# A nanobody against a MerR-type helix-turn-helix domain

The surface this nanobody covers is a short loop between two helices, together with part of another helix alongside. It belongs to an HTH merR-type domain-containing protein from Aureispira.

Target sequence: MSTLHQLAIGLSVSEKTLHAWNKSFKLTPTLNVEGHLVYTPSEKDLLLQIHHLIKERGFTIAGAKKELKKGPLDEKKKETIQKWREIQQFLVQLKDSID

Starting nanobody: DVQLVESGGGLVQAGGSLRVSCAASGRSVSDYDVGWFRQAPGKEREFVAAIFRYGGSAYYADSVKGRFTISRDSAKNTVYLQMNSLKPEDTAVYYCAAIDPDKGGVVTRPSSYDYWGQGTQVTVSS

Co-folded model of the target and the binder:
């Protein structure tokens, strides 16, 4: 599970932006024992798709909602999302190795 | 309906700075995704920058990234475009535009925008 803070860093967006996306896309991250908001793996996958649509392709929130309703992503979109997952995982591993 | 009026255009020397403003009336500018476009004589209207309705994050064309900054002042109901390190190729009429929040779209596409201002001229001399 990933914290809101970790995802903000990994996606290069503000925490304010993630809170706005939580509200708009009806994500309900929960508090862990340390008092930090955390996302499930499925919520993380959705946030990666939202990030791609908004930050890479320039969709508005309303446009992104319509795009997500179109069903399965084509093969090119799946490859792009997977590349971003790999980059994010690399950045998290790099951050952990520096600590 | 929202009405948009640009101002702050003018003549500026290359390397200089200028801030153009987009004043909204009729509705709060904070209800819209707002973009700036520009059109030079004989060319098609091109995307410059947009500020998203939520969170105030921004999206920039590669040609202006690092030089231009879009911002919003909700108290003044105004969106600004701060233009630094201006070049002669930045010479154009600058238009602000807003996307109907219920329709949505893609901020780089003029067809996504439902409301347009009349434009303000920016001229950058060498």
């Amino acid at each position: 599970m990933s914290t809101l803070h970790q995802l903000a860093i990994g996606l290069s967006v503000s925490e304010k932006t993630l809170h706005a996306w939580n509200k708009s896309f009806k994500l309900t991250p929960t508090l862990n024992v340390e008092g930090h908001l955390v996302y499930t793996p499925s919520e993380k996958d959705l946030l990666l798709q939202i990030h791609h649509l908004i930050k890479e392709r320039g969709f508005t929130i309303a446009g992104a909602k319509k795009e997500l309703k179109k069903g399965p992503l084509d093969e090119k979109k799946k490859e792009t999302i997977q590349k971003w997952r790999e980059i994010q995982q690399f950045l998290v591993q790099l951050k952990d190795s520096i600590d | 309906d929202v009405q948009l009026v640009e101002s702050g255009g003018g003549l500026v020397q290359a390397g200089g700075s200028l801030r153009v403003s987009c004043a909204a009336s009729g509705r709060s500018v904070s209800d819209y995704d707002v973009g700036w476009f520009r059109q030079a004589p004989g060319k098609e209207r091109e995307f410059v920058a947009a500020i998203f309705r939520y969170g105030g994050s921004a999206y920039y064309a590669d040609s202006v990234k690092g030089r231009f900054t879009i911002s919003r002042d909700s108290a003044k109901n105004t969106v600004y475009l701060q233009m630094n390190s201006l070049k002669p190729e930045d010479t154009a009429v600058y238009y602000c535009a807003a996307i109907d929040p219920d329709k949505g779209g893609v901020v780089t596409r003029p067809s996504s925008y439902d409301y347009w201002g009349q434009g303000t001229q920016v001229t950058v001399s060498s």

Numbering is sequential along each chain, without an antibody numbering scheme. Nothing here is measured: all structures and binding outcomes are computed predictions.

The target's loop runs from Gly58 to Thr60, between a helix carrying Ile54 to Arg57 and another starting at Ile61. The neighboring helix presents Lys16, Thr17, Ala20 and Ser24. All replacements are in the nanobody, and each variant is built from and compared with the best design so far, the incumbent.

## CDR2 and the flanking helices

The first variant changes tyrosine 54 to lysine and tyrosine 59 to glutamine, both in CDR2. Predicted binding strength is lower than the incumbent's. Tyr54 normally rests against the target's Ala20 and Ile61, while Tyr59 covers its Lys55 and Gly58 and hydrogen-bonds to the Glu56 backbone. The variant has no reliable pose; losing either ring's broad surface could be responsible.

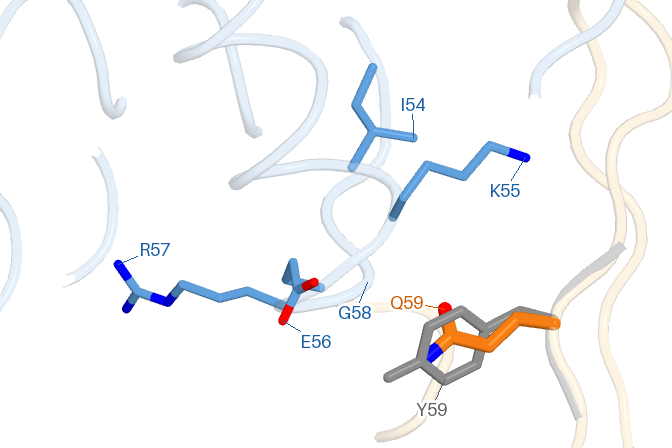
Tyrosine 59 to glutamine, overlaid on the earlier pose near target Lys55 to Gly58, with the old side chain gray, the new one orange and the target blue. Throughout, dashed lines are the polar contacts of just the one model drawn; some don't hold up in repeat predictions, and the text doesn't count them.

Next come glycine 55 to tyrosine in CDR2, with aspartate 102 to asparagine and lysine 103 to arginine in CDR3. These are predicted to be about neutral for affinity, so the incumbent stays. Gly55 only grazes the target's Lys16, whereas Tyr55 reaches its Ala20, but the nanobody's Ser57 loses its hydrogen bond to target Lys55. Position 102 remains peripheral, and Arg103 keeps the backbone bond to target Lys66. Gain and loss may cancel.

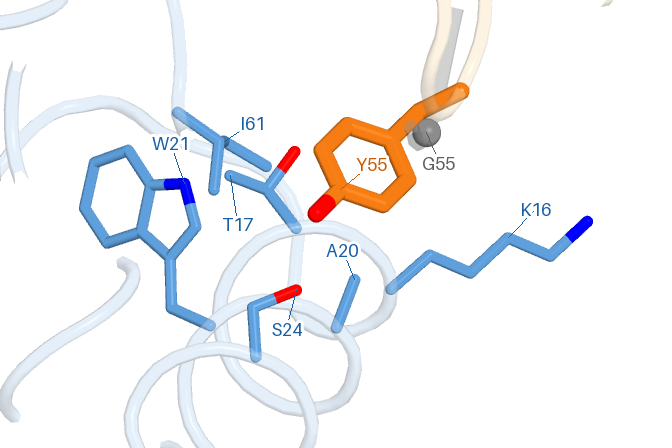
Glycine 55 to tyrosine, near target Lys16, Thr17, Ala20 and Ser24.

Alanine 58 to asparagine, paired with tyrosine 59 to glutamine, ranks below the incumbent in predicted binding. Ala58 hardly meets the target's Lys55, so the larger loss is probably Tyr59. No dependable pose emerges, but both variants carrying Gln59 fare worse, which suggests that the ring matters.

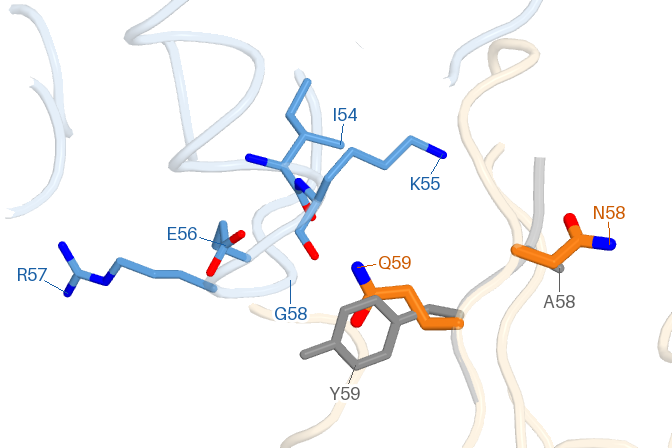
Tyrosine 59 to glutamine and alanine 58 to asparagine, overlaid on the earlier pose beside target Ile54 to Gly58.

Changing tyrosine 54 to aspartate and glycine 104 to alanine makes predicted binding stronger, and this variant becomes the incumbent. Asp54 gives up the target's Ala20 but keeps Ile61 and hydrogen-bonds to Ser24, whose hydroxyl suits a carboxylate. In CDR3, Ala104 settles against target Ala62, which glycine only brushed.

The nanobody's Ala58 backbone now bonds to target Lys55 in place of Ser57, its Lys103 backbone switches from target Lys66 to Thr60, and its Asp33 eases away from Thr60. Neither replacement can claim the gain alone.

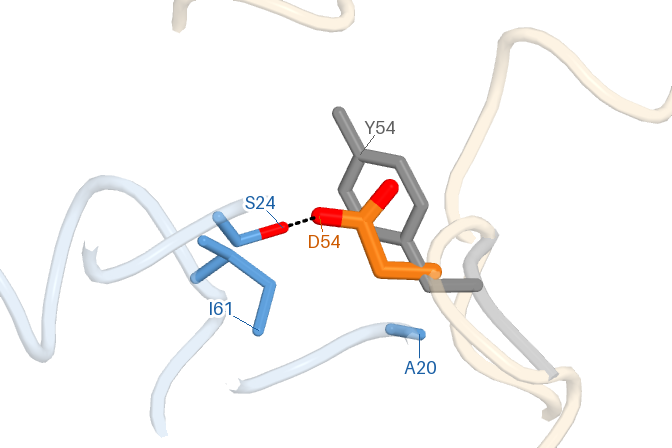
Tyrosine 54 to aspartate, with target Ala20, Ser24 and Ile61.

## Either side of the target's loop

With alanine 58 to threonine and valine 106 to tyrosine, predicted binding strength is far below the incumbent's. Ala58 supplies a backbone bond to target Lys55, and Val106, in CDR3, lies against target Gly58 and Phe59. Both new side chains are larger, but without a trustworthy pose the contacts cannot explain the drop.

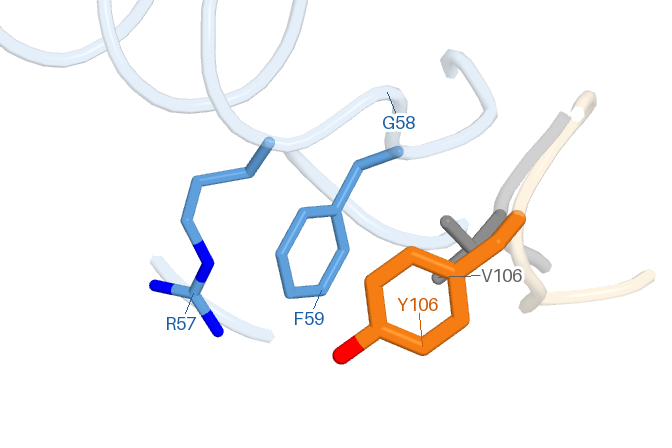
Valine 106 to tyrosine, beside target Arg57, Gly58 and Phe59.

Combining phenylalanine 52 to tyrosine with alanine 58 to threonine and valine 106 to tyrosine leaves predicted affinity about unchanged, and the incumbent stands. Phe52, in CDR2, contacts just the target's Ile54. Tyr52 also reaches Phe59, Thr60 and Ile61, and hydrogen-bonds to the target backbone at Ile54 and Phe59. Thr58 keeps its backbone bond, Tyr106 meets target Arg57 and Phe59, and the nanobody's Val107 gains Thr60.

Only the hydroxyl at position 52 separates this variant from the previous one, so it accounts for the recovery, plausibly by anchoring the ring to the target's backbone.

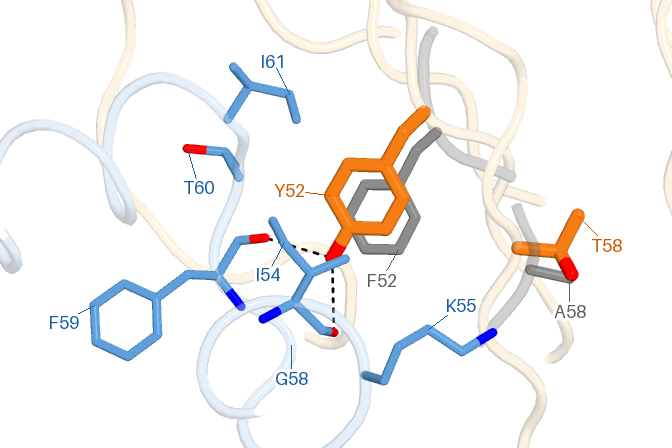
Phenylalanine 52 to tyrosine and alanine 58 to threonine, near target Ile54, Lys55 and Gly58 to Ile61.

Aspartate 54 to serine, alanine 58 to lysine and valine 107 to alanine together rank far below the incumbent in predicted binding. The pose is uncertain. Serine may be too short to reach target Ser24, Lys58 brings positive charge near target Lys55, and Ala107 offers less surface where Val107 pairs backbone to backbone with target Gly58.

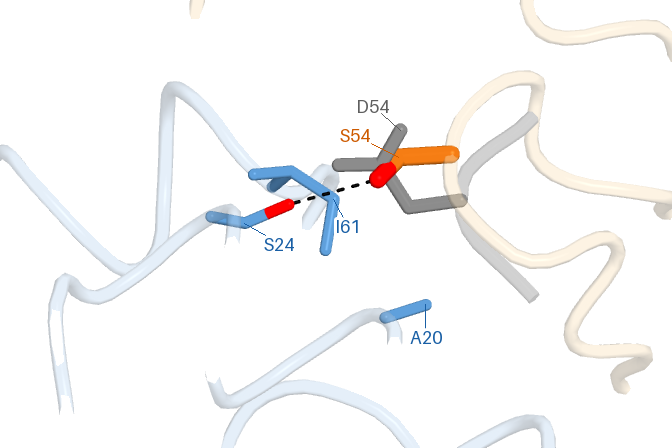
Aspartate 54 to serine, with target Ala20, Ser24 and Ile61.

Changing aspartate 33 to glycine in CDR1, aspartate 54 to glutamate and isoleucine 99 to arginine in CDR3 makes little difference to predicted binding, so nothing is carried forward. Gly33 loses a faint contact with target Thr60, while the longer Arg99 makes a firmer one than isoleucine did. Glu54 keeps target Ile61 but drops the Ser24 bond. The nanobody's Phe52 gains target Thr60 and its Ser57 gains Thr17, perhaps compensating.

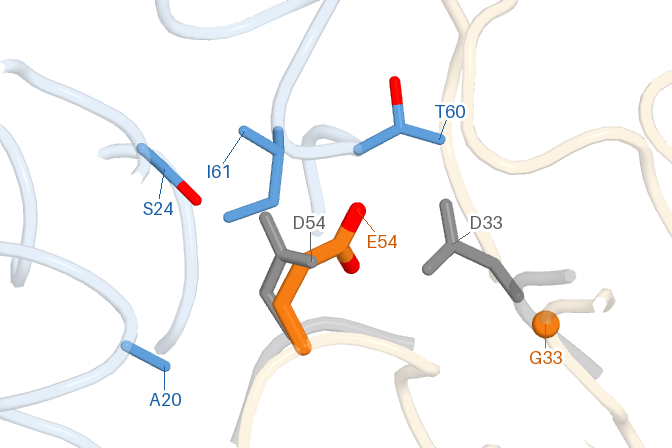
Aspartate 54 to glutamate and aspartate 33 to glycine, with target Ala20, Ser24, Thr60 and Ile61.

## CDR3 along Thr60 and the following helix

For serine 57 to threonine, glycine 105 to leucine and valine 106 to asparagine, modelled binding is far weaker than the incumbent's. Ser57 is marginal, but Gly105 hydrogen-bonds through its backbone to target Thr60, a close approach that leucine could obstruct. Asn106 also puts a polar group where valine meets target Phe59. With no settled pose, both explanations are inferences.

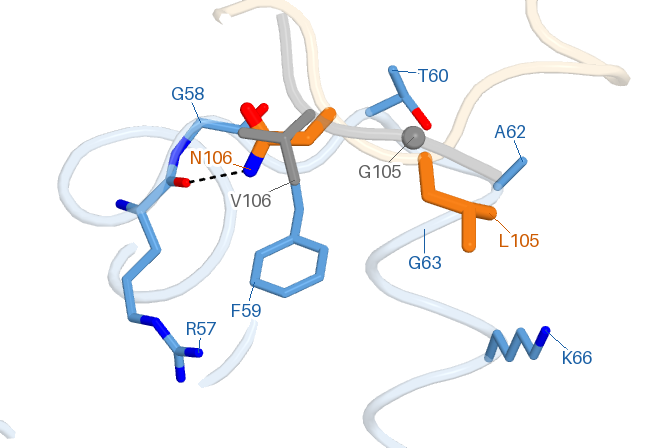
Glycine 105 to leucine and valine 106 to asparagine, near target Arg57 to Thr60, Ala62 and Lys66.

Replacing aspartate 102 with lysine and lysine 103 with glycine reduces predicted affinity. Asp102 merely skims target Ala62, and Lys103 bonds to target Thr60 through its backbone, which glycine also has. The old contacts therefore explain little, and the new ones are unresolved; glycine may loosen the loop.

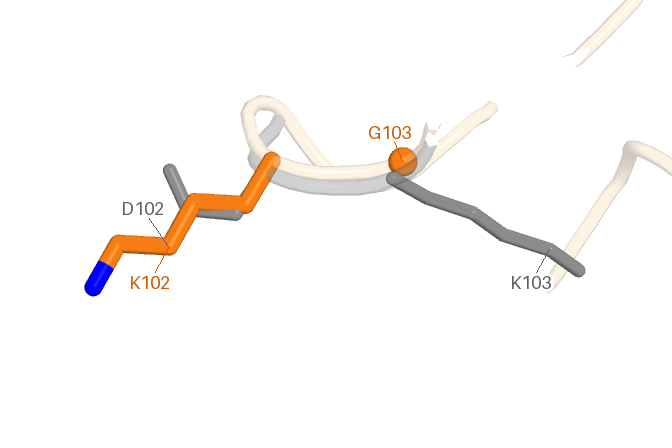
Lysine 103 to glycine and aspartate 102 to lysine, with no target residue close enough to draw.

Aspartate 33 to asparagine, aspartate 54 to serine and alanine 104 to tyrosine place the next variant far behind the incumbent in predicted binding. No convincing pose appears. Asp33 has little contact to lose, but Ser54 again removes the carboxylate facing target Ser24, and tyrosine may be too large where alanine meets target Ala62.

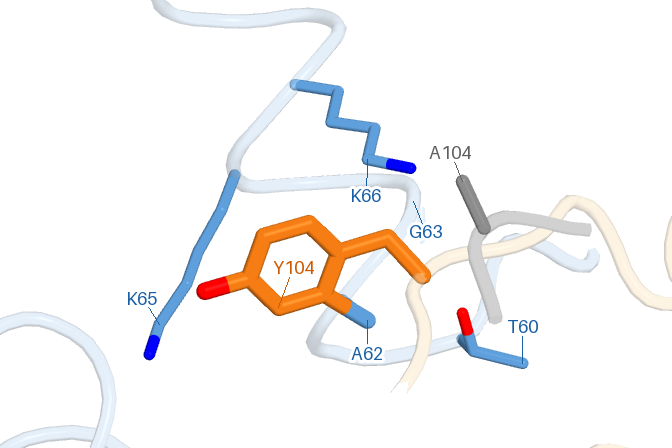
Alanine 104 to tyrosine, near target Thr60, Ala62, Gly63, Lys65 and Lys66.

## Where CDR2 and CDR3 meet the loop

Changing phenylalanine 52 to leucine, aspartate 102 to tyrosine and lysine 103 to tryptophan makes predicted binding much weaker. Leucine removes the ring from beside target Ile54, while bulky aromatics enter CDR3 near target Thr60 and Ala62. The variant cannot be placed reliably, so the cause stays open.

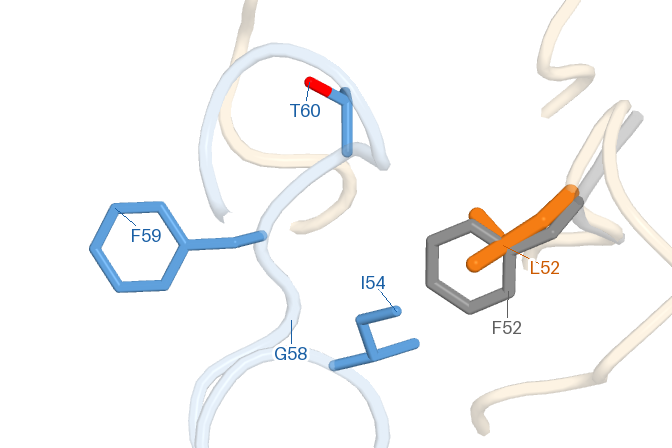
Phenylalanine 52 to leucine, overlaid on the earlier pose by target Ile54 and Gly58 to Thr60.

With phenylalanine 52 to tyrosine, isoleucine 99 to leucine and valine 107 to isoleucine, predicted binding strength falls below the incumbent's. The pose is unresolved, so Tyr52 evidently guarantees nothing. Ile99 has only a slight contact with target Thr60; the likelier difficulty is that extra bulk at 107 disturbs backbone pairing with target Gly58.

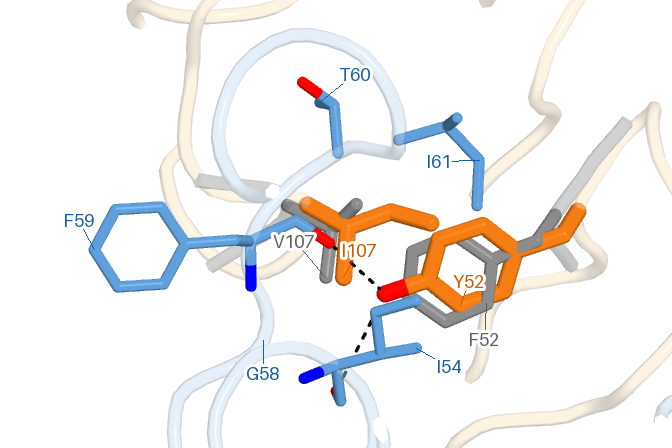
Phenylalanine 52 to tyrosine and valine 107 to isoleucine, with target Ile54 and Gly58 to Ile61.

Phenylalanine 52 to tyrosine, proline 101 to valine and valine 106 to tyrosine together greatly enhance predicted affinity, giving a new incumbent. Tyr52 keeps target Ile54, adds Ile61 and hydrogen-bonds to the Phe59 backbone. Tyr106 lies against Phe59, without valine's Gly58 contact.

Elsewhere, the nanobody's Gly55 backbone bonds to target Thr17, its Tyr59 reaches Arg57, and its Asp102 takes up the Ile61 contact that Asp54 loses. Its Ala104 moves from target Ala62 to Lys66.

Neither proline nor valine at 101 contacts the target steadily, so any effect is presumably through CDR3's shape. The earlier variant with Tyr52 and Tyr106 only tied, but it had Thr58 as well as Pro101, so Val101's contribution is not isolated.

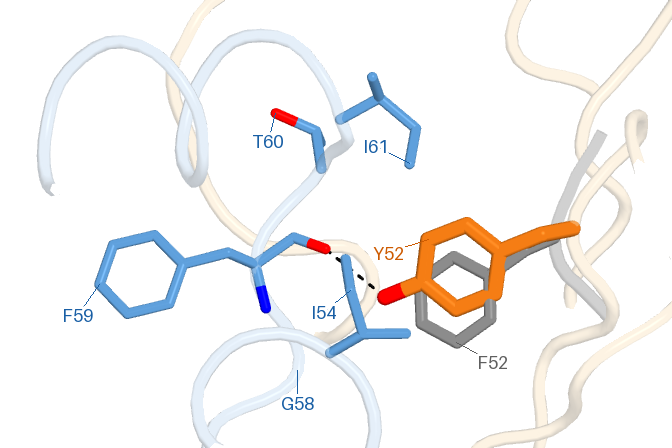
Phenylalanine 52 to tyrosine, among target Ile54, Phe59, Thr60 and Ile61.

Tyrosine 52 to phenylalanine, with glycine 105 to alanine, ranks far below this incumbent in predicted binding. No firm pose remains. Phenylalanine lacks the hydroxyl that bonds to target Phe59, and alanine may crowd the backbone's approach to target Thr60.

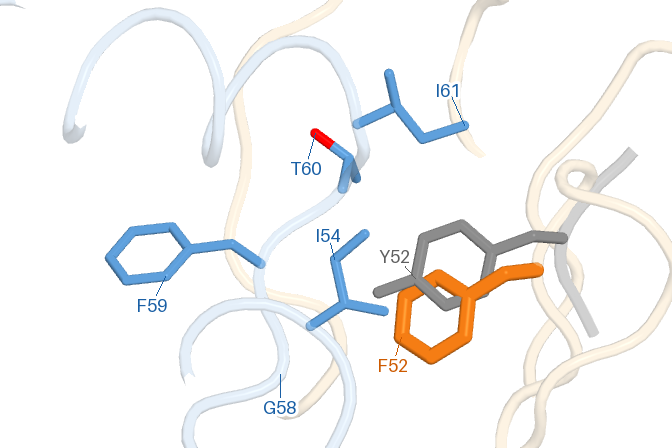
Tyrosine 52 to phenylalanine, near target Ile54 and Gly58 to Ile61.

Changing tyrosine 52 to asparagine and alanine 104 to tyrosine makes predicted binding far weaker. Asn52 keeps target Ile61 but loses Ile54 and the Phe59 bond, suggesting that polarity cannot substitute for reach. Tyr104 leaves target Lys66 and finds no steady partner. Although the nanobody's Asp54 regains target Ile61, its Gly55 loses Thr17 and its Tyr59 loses Arg57 and the Glu56 bond.

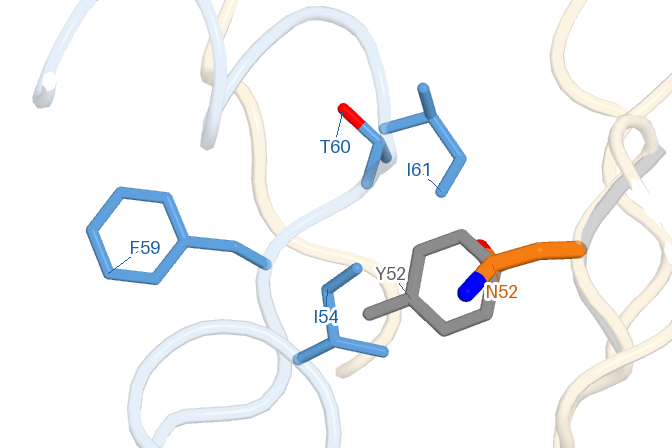
Tyrosine 52 to asparagine, with the old binder overlaid on the new pose near target Ile54 and Phe59 to Ile61.

For tyrosine 52 to leucine, alanine 104 to asparagine and valine 107 to isoleucine, predicted binding strength is far lower than the incumbent's. Leucine cannot make the hydroxyl's bond to target Phe59, and the other replacements enlarge side chains lying against target Lys66, Gly58 and Thr60. The pose is too uncertain to apportion the loss.

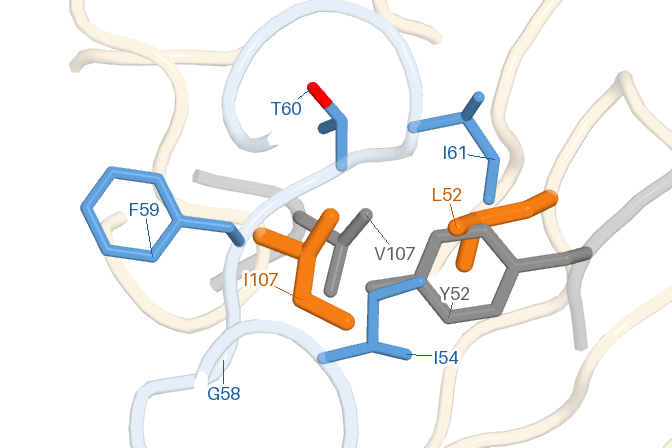
Valine 107 to isoleucine and tyrosine 52 to leucine, beside target Ile54 and Gly58 to Ile61.

## The interface as a whole

The best design carries Tyr52, Asp54, Val101, Ala104 and Tyr106. It is predicted to bind far better than the start, with a confidently modelled interface.

Final nanobody: DVQLVESGGGLVQAGGSLRVSCAASGRSVSDYDVGWFRQAPGKEREFVAAIYRDGGSAYYADSVKGRFTISRDSAKNTVYLQMNSLKPEDTAVYYCAAIDVDKAGYVTRPSSYDYWGQGTQVTVSS

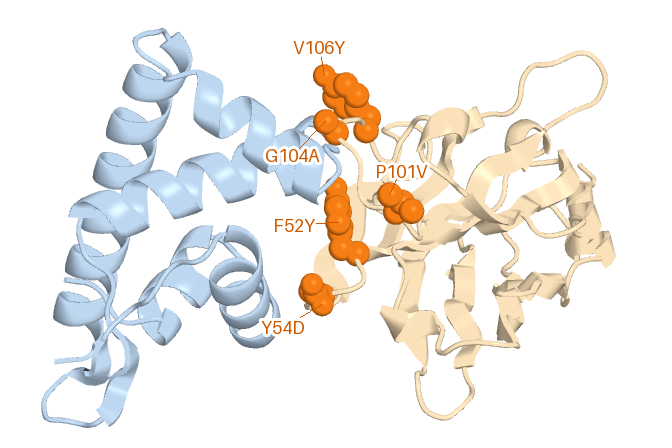
The final complex, with the target pale blue, the nanobody pale orange and side chains differing from the start as orange spheres.

The predictions favor a binder that grips the target's exposed backbone from Glu56 to Thr60. In CDR2, they favor tyrosine at 52, with its ring against target Ile54 and Ile61 and its hydroxyl at the Phe59 backbone. Tyrosine also suits 59, covering target Lys55 to Gly58. The nanobody's Gly55 and Ala58 contribute backbone bonds. Position 54 is less settled: aspartate is retained, glutamate appears tolerated, and serine and lysine occur only in poorer variants.

In CDR3, the favored pattern is Asp102 against target Ile61 and Ala62, Lys103's backbone at Thr60, and a small residue at 104. Gly105 and Val107 pair with the target's backbone at Thr60 and Gly58. Valine or tyrosine can meet target Phe59 from position 106, with tyrosine faring well only alongside Tyr52.

The predictions argue against removing the rings at 52 or 59, enlarging Ala104 or Gly105, or resizing Val107. Because the replacements come in groups, these cautions describe recurring patterns, and their individual effects remain uncertain.